Nanobody edits against a DUF1433 domain-containing protein from Paenibacillus

A leucine in a loop of the target, a DUF1433 domain-containing protein from Paenibacillus, stood out at this site: framework and CDR3 side chains of the starting nanobody gathered around it. All structures and outcomes described here are computed predictions that no measurement has verified.

Target sequence, possibly one domain of the protein: MSNEQKEIVQKAEIASLTYFKETYGIDVEFTGHKFIPSDLSHTVSLTGYVKGNKTQEIFSMVDYDTYEVKTGSVPEDIKPLK

Starting nanobody: QVQLQESGGGLVQPGGSLRLSCAASGFTLSSYQMSWVRQAPGKGLEVVSDIFPYHGIPYYADSVRGRFTISRDNAKNTLYLQMNSLKPEDTAVYYCAKYDDGGGDYSTYYRGPGTQVTVSS

Computed backbone of the complex, before any changes:
Amino acid sequence: MSNEQKEIVQKAEIASLTYFKETYGIDVEFTGHKFIPSDLSHTVSLTGYVKGNKTQEIFSMVDYDTYEVKTGSVPEDIKPLK
Amino acid sequence: QVQLQESGGGLVQPGGSLRLSCAASGFTLSSYQMSWVRQAPGKGLEVVSDIFPYHGIPYYADSVRGRFTISRDNAKNTLYLQMNSLKPEDTAVYYCAKYDDGGGDYSTYYRGPGTQVTVSS
Repeated sequence: MSNEQKEIVQKAEIASLTYFKETYGIDVEFTGHKFIPSDLSHTVSLTGYVKGNKTQEIFSMVDYDTYEVKTGSVPEDIKPLK
Repeated sequence: QVQLQESGGGLVQPGGSLRLSCAASGFTLSSYQMSWVRQAPGKGLEVVSDIFPYHGIPYYADSVRGRFTISRDNAKNTLYLQMNSLKPEDTAVYYCAKYDDGGGDYSTYYRGPGTQVTVSS
């Protein structure tokens, strides 16, 4: 992974941590990433779990031109704060 | 052998509607991220909508949000795109795409041959 790609992943992780904390009140750990082929979009997906429970898988997709979290997924039993 | 076959395209007037279908074989559609991707004349590829595995959470590009709806029928292993309020700028070949783990930092994807949508008076 290039230095540019490492920076993109790091920034996407920061954006996603904020998203999960603000939306669901949870802390997460990331275990993987995948870039969508750049001919389709400038998007990176992140996978991981709720901190302290590896069976509670999470997922996010981040636009790496803006660092907007396009979507995030949590286990069904985790409800949004509002 | 992953196979994707799009259908349902055609010529439609502005403001009209079409429903695209993508028949999938060789994999369970609900277990993978799927997209509708379009290519307008002289343009690159644009992801217009995604549907994510298992719970089927959708995503829409800003250019189609509120007009297009992605869905799937798991019993028929078929993906759909309902396109309403069509505009001339929606004119494109529409492809169904399946994402797969490329083993590295990038996903790979499969797509079908596409279906032509033409929005013209």

Numbering is sequential along each chain and follows no antibody scheme. The leucine, target L40, lay against binder V37, L45 and V47 of the framework and Y99 and Y109 of CDR3. Binder D105 and S107 paired their backbones with that of target F35, in a strand, and binder D101 formed a salt bridge with target K34. In CDR2, binder F52 rested on target F59, M61 and T71, and binder Y59 on target K70. Each trial edited the parent, meaning the best nanobody so far, and was compared with it.

Trial 1, Y to R at position 109, was predicted to bind far more weakly. The tyrosine had packed against target P37 and L40 and hydrogen-bonded to target D39. Arginine might seem a natural partner for that aspartate, but the variant could not be placed reliably, suggesting that a positive charge was no substitute for the ring.

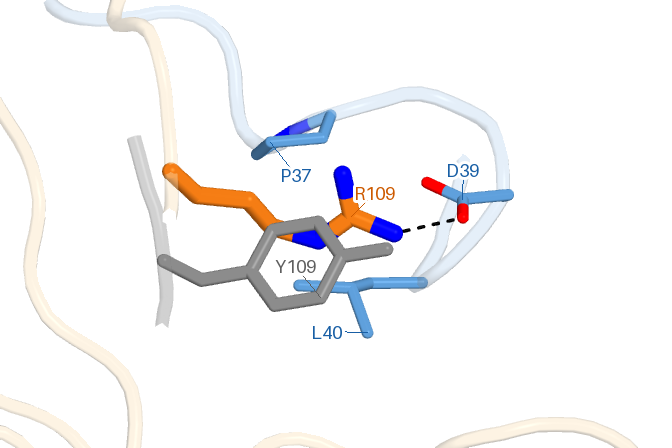
Y to R at position 109, with the old side chain gray, the new one orange, and target P37, D39 and L40 blue. Throughout, dashed lines are the polar contacts of just the one model drawn; some don't hold up in repeat predictions, and the text doesn't count them.

Trial 2, Y to N at position 109, was far inferior by the score. No dependable binding arrangement emerged. Asparagine can form hydrogen bonds, but it was probably too short and polar to cover target P37 and L40.

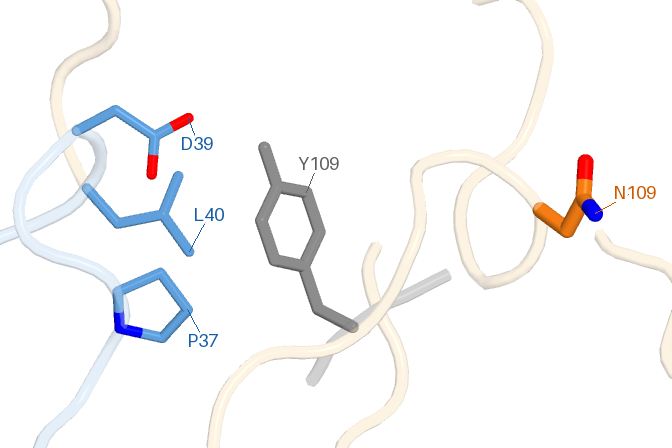
Y to N at position 109, overlaid on the parent's pose, with target P37, D39 and L40.

Trial 3 combined G to Q at position 102 with Y to W at position 109, and predicted binding was much weaker. The CDR3 glycine had only grazed target K34, and the variant's placement was uncertain. Tryptophan is aromatic but bulkier than tyrosine and lacks its hydroxyl, though either edit could have caused the loss.

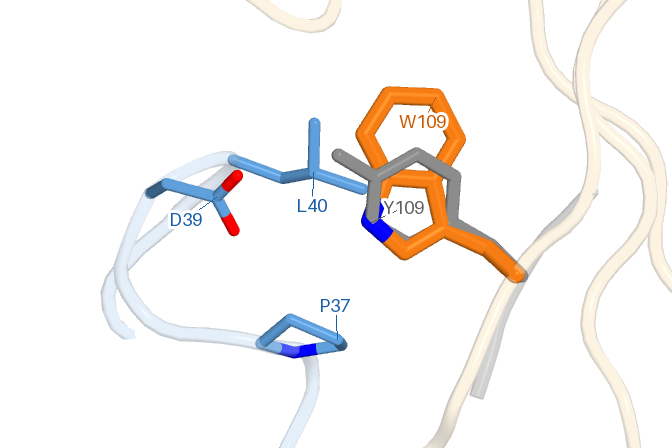
Y to W at position 109, overlaid on the parent's pose, near target P37, D39 and L40.

Trial 4, Y to I at position 106, was about level by the score and was not kept. Isoleucine preserved this CDR3 residue's packing against target F35 and P37 but lost its hydrogen bond to target Q5. Binder D101 gained packing and a backbone hydrogen bond with target K34. The bond to Q5 thus appeared dispensable, or at least replaceable.

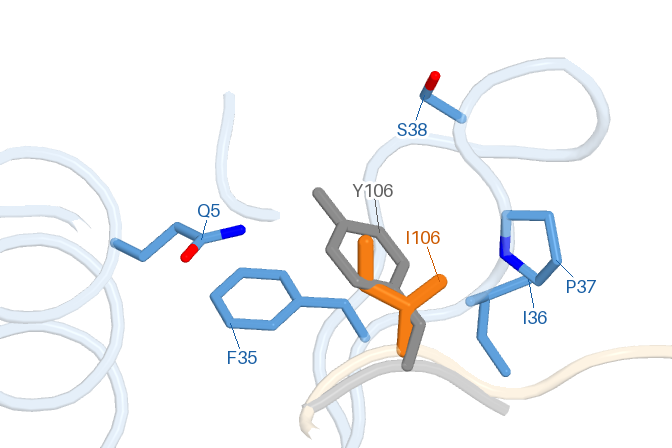
Y to I at position 106, with target Q5, F35, I36, P37 and S38.

Trial 5 paired Y to F at position 106 with S to G at position 107 and was predicted to bind far more weakly. The model found no convincing complex. Phenylalanine removes only a hydroxyl, so glycine may have loosened the backbone that paired with target F35, but neither edit was tested alone.

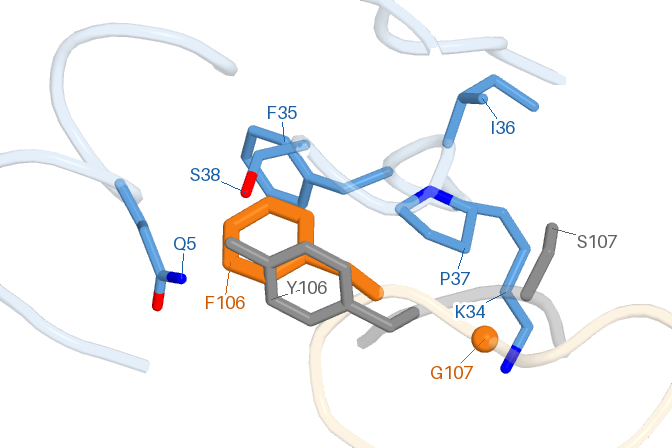
Y to F at position 106 and S to G at position 107, overlaid on the parent's pose, with target Q5 and K34 through S38.

In trial 6, Y to L at position 106 and S to D at position 107 proved far inferior by the score. The old residues had supplied packing and backbone pairing at target F35, while the new ones had no trustworthy contacts. A charge beside that pairing may have been costly, although the leucine could also have contributed.

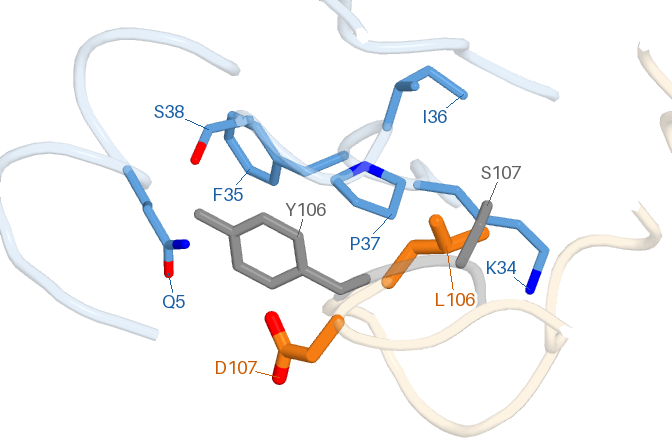
Y to L at position 106 and S to D at position 107, with target Q5 and K34 through S38.

Trial 7, Y to R at position 54, was predicted to bind more tightly and became the parent. Neither residue at this CDR2 position made a lasting contact with the target. Binder Y109 gained packing against target D39, but the contacts offered no direct explanation for the improvement.

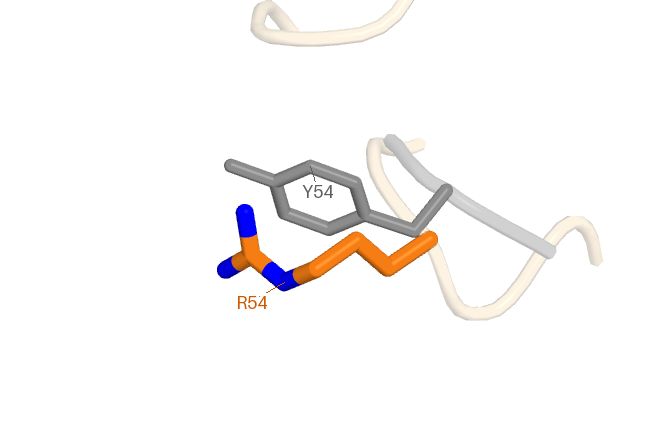
Y to R at position 54, with no target residue near enough to be drawn.

Trial 8 made two edits, Q to F at position 33 and H to K at position 55, and was inferior by the score. In CDR1, glutamine had brushed target I36 and M61, whereas phenylalanine packed against M61. In CDR2, histidine had rested on target S73, whereas lysine reached target E76 and hydrogen-bonded to the backbone of target V74. Binder F52 picked up target S73, and binder Y109 lost its packing against target D39. The added contacts brought no net benefit.

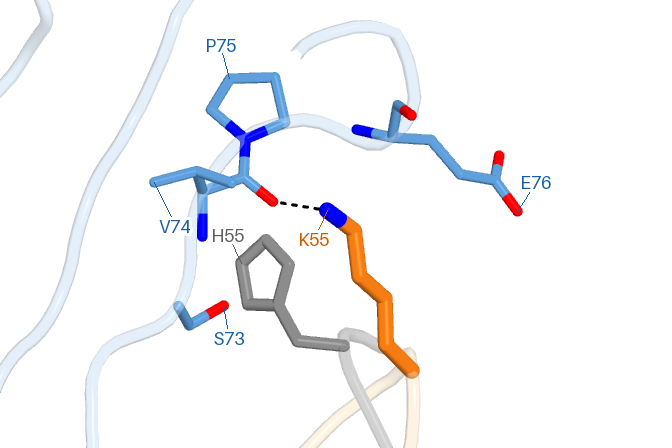
H to K at position 55, with target S73, V74, P75 and E76.

Trial 9, Q to F at position 33 alone, was predicted to bind more weakly. Phenylalanine again met target M61 and binder Y109 again lost its packing against target D39, although binder Y106 regained contact with target P37. The ring may have disturbed the seating of CDR3. This edit could account for the previous loss, leaving the lysine's effect unresolved.

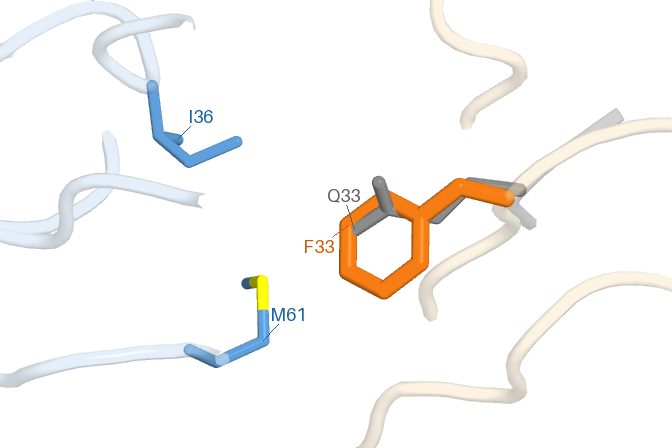
Q to F at position 33, with target I36 and M61.

With Y to F at position 106 and S to P at position 107, trial 10 was far inferior by the score. Its placement was unreliable. Proline has no backbone amide hydrogen and fits poorly in paired strands, so it plausibly disrupted the pairing with target F35, though its effect was not isolated.

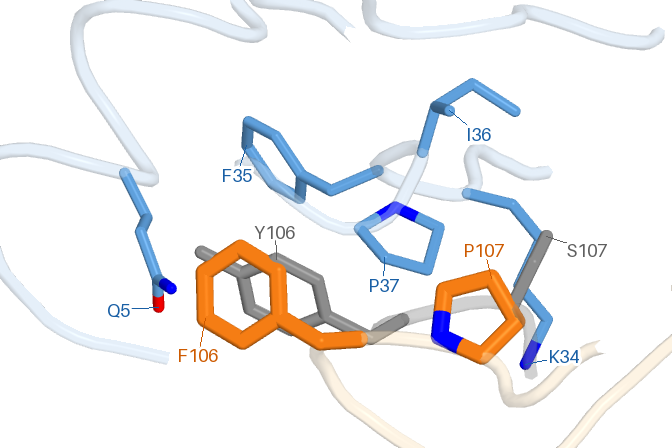
Y to F at position 106 and S to P at position 107, overlaid on the parent's pose, with target Q5 and K34 through P37.

Trial 11, T to M at position 108 with Y to F at position 109, was predicted to bind much more weakly. The threonine had only skimmed target P37, and no credible complex emerged for the variant. Phenylalanine lacks the hydroxyl for a hydrogen bond to target D39, a possible cause that could not be separated from the methionine's effect.

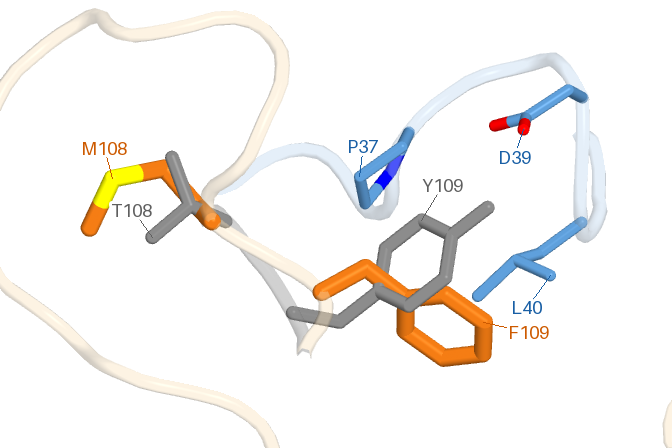
T to M at position 108 and Y to F at position 109, overlaid on the parent's pose, with target P37, D39 and L40.

Trial 12 joined Y to I at position 99 with D to Y at position 105 and was inferior by the score. Binder Y99 had covered target I36 and L40, but isoleucine scarcely reached L40. Tyrosine at 105 kept the backbone pairing with target F35 and the packing against target M1, and added a hydrogen bond to the M1 backbone. It lost aspartate's packing and hydrogen bond with target H33. Either position could have been responsible.

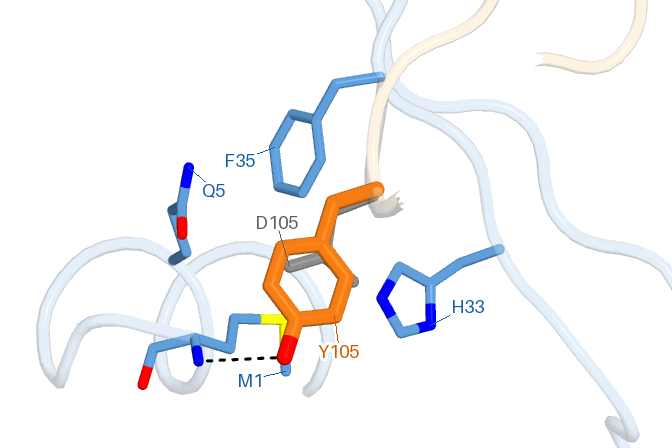
D to Y at position 105, with target M1, Q5, H33 and F35.

In trial 13, S to I at position 107 and Y to N at position 109 gave far weaker predicted binding. The variant could not be positioned with confidence. Asparagine at 109 had already done comparable harm alone, so this said little about isoleucine at 107.

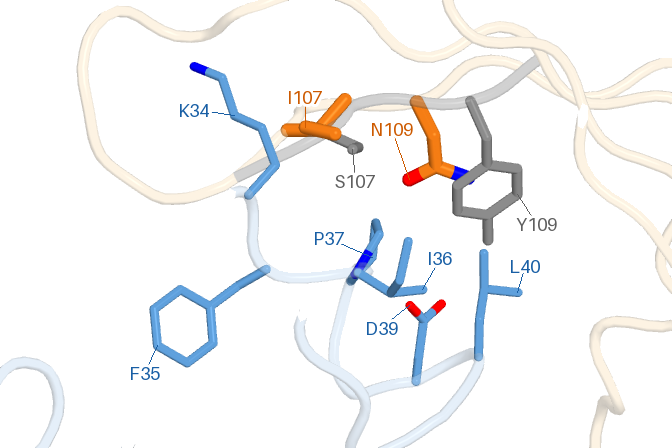
S to I at position 107 and Y to N at position 109, with target K34 through P37, D39 and L40.

Trial 14, Y to G at position 106, was far inferior by the score. Glycine lost the hydrogen bond to target Q5 and hardly met target F35, and the nanobody shifted. Contacts from binder F52, G104 and D105 to target T71, K34 and H33, respectively, were lost, while new ones formed from binder Q33, H55 and Y99 to target S45, E57 and P37. Since isoleucine had been tolerated, hydrophobic bulk here probably held CDR3 in place.

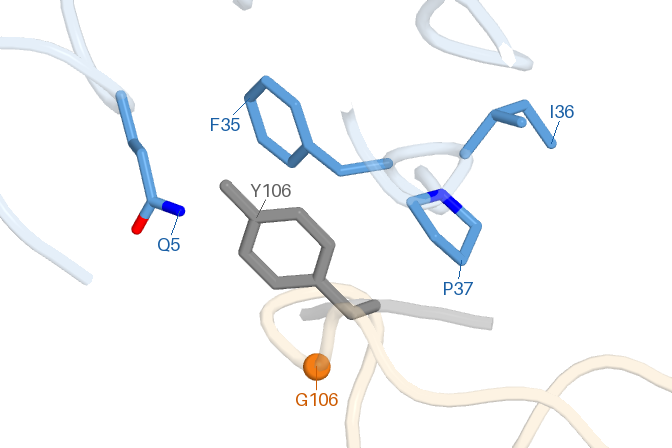
Y to G at position 106, with target Q5, F35, I36 and P37.

Trial 15, Y to T at position 109, was predicted to bind far more weakly. Threonine still touched target P37 but no longer reached D39 or L40, and binder D105 lost its packing against target H33. Tyrosine's value seemed to lie in spanning this whole stretch of the target loop.

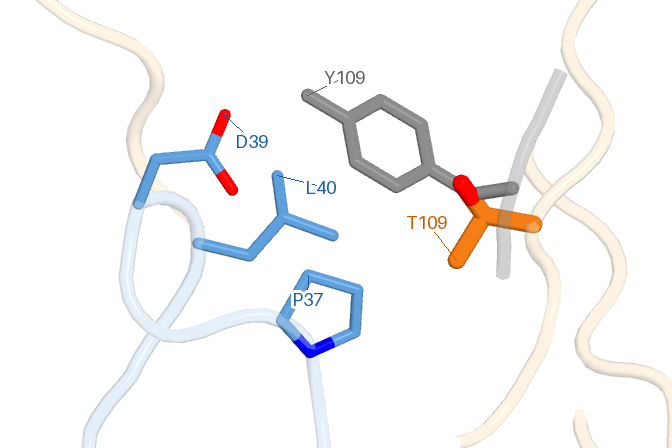
Y to T at position 109, with target P37, D39 and L40.

D to K at position 105 left trial 16 far inferior by the score. The backbone pairing with target F35 survived, but the packing against target M1 and H33 and the hydrogen bond to H33 disappeared. The side chain therefore seemed to matter in its own right, and a positive charge may also have been unwelcome near target K34.

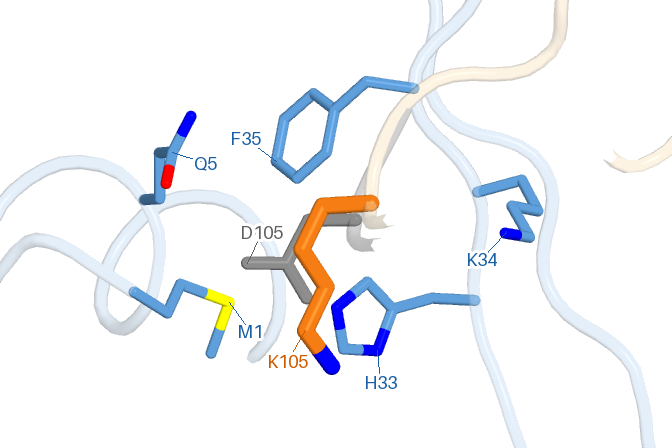
D to K at position 105, with target M1, Q5, H33, K34 and F35.

Trial 17 combined I to A at position 57 with S to L at position 107 and was predicted to bind more tightly, so both edits were kept. Leucine preserved the backbone pairing with target F35 and added packing against target K34, whose long hydrocarbon stem can suit a nonpolar neighbor. In CDR2, isoleucine had lightly touched target T71 and G72, alanine grazed only T71, and binder H55 gained packing against target F59. Neither edit could be credited alone.

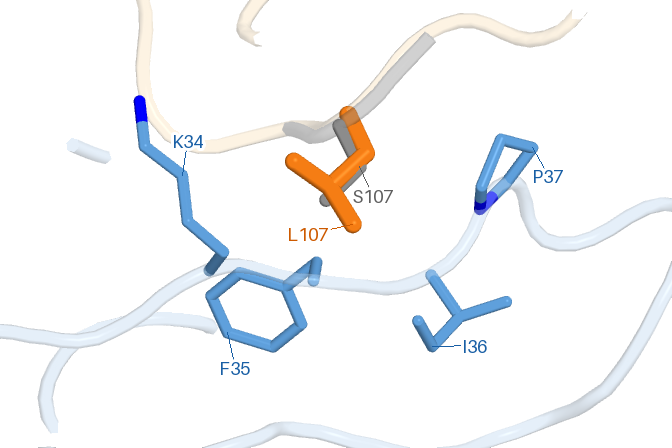
S to L at position 107, with target K34, F35, I36 and P37.

The best design came from trial 17 and carried Y to R at position 54, I to A at position 57 and S to L at position 107. It was far superior to the start by the score, and its interface was modelled with confidence.

Final nanobody: QVQLQESGGGLVQPGGSLRLSCAASGFTLSSYQMSWVRQAPGKGLEVVSDIFPRHGAPYYADSVRGRFTISRDNAKNTLYLQMNSLKPEDTAVYYCAKYDDGGGDYLTYYRGPGTQVTVSS

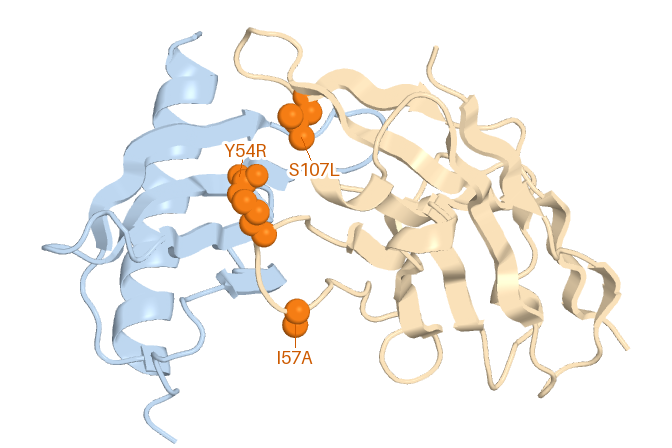
The whole final complex, with the target pale blue, the binder pale orange and the side chains that differ from the start as orange spheres.

The predictions favored a binder that surrounded target L40 with hydrophobic side chains and paired its CDR3 backbone with target F35. Tyrosine at binder position 109 was the clearest preference, offering a ring for target P37 and L40 and a hydrogen bond for D39. Aspartate was favored at 105, facing target H33, and a bulky hydrophobic residue such as tyrosine or isoleucine at 106. Leucine at 107 with alanine at 57 helped, as did arginine at 54 for unclear reasons. Binder V37, L45, V47, F52, Y59, D101 and G104 also carried the interface but were never varied, and Y99 was changed only in a losing pair. The predictions argued against replacing Y109 and against glycine at 106, lysine at 105 and phenylalanine at 33. Glycine, aspartate and proline at 107 also looked worth avoiding, though each was seen only alongside another edit.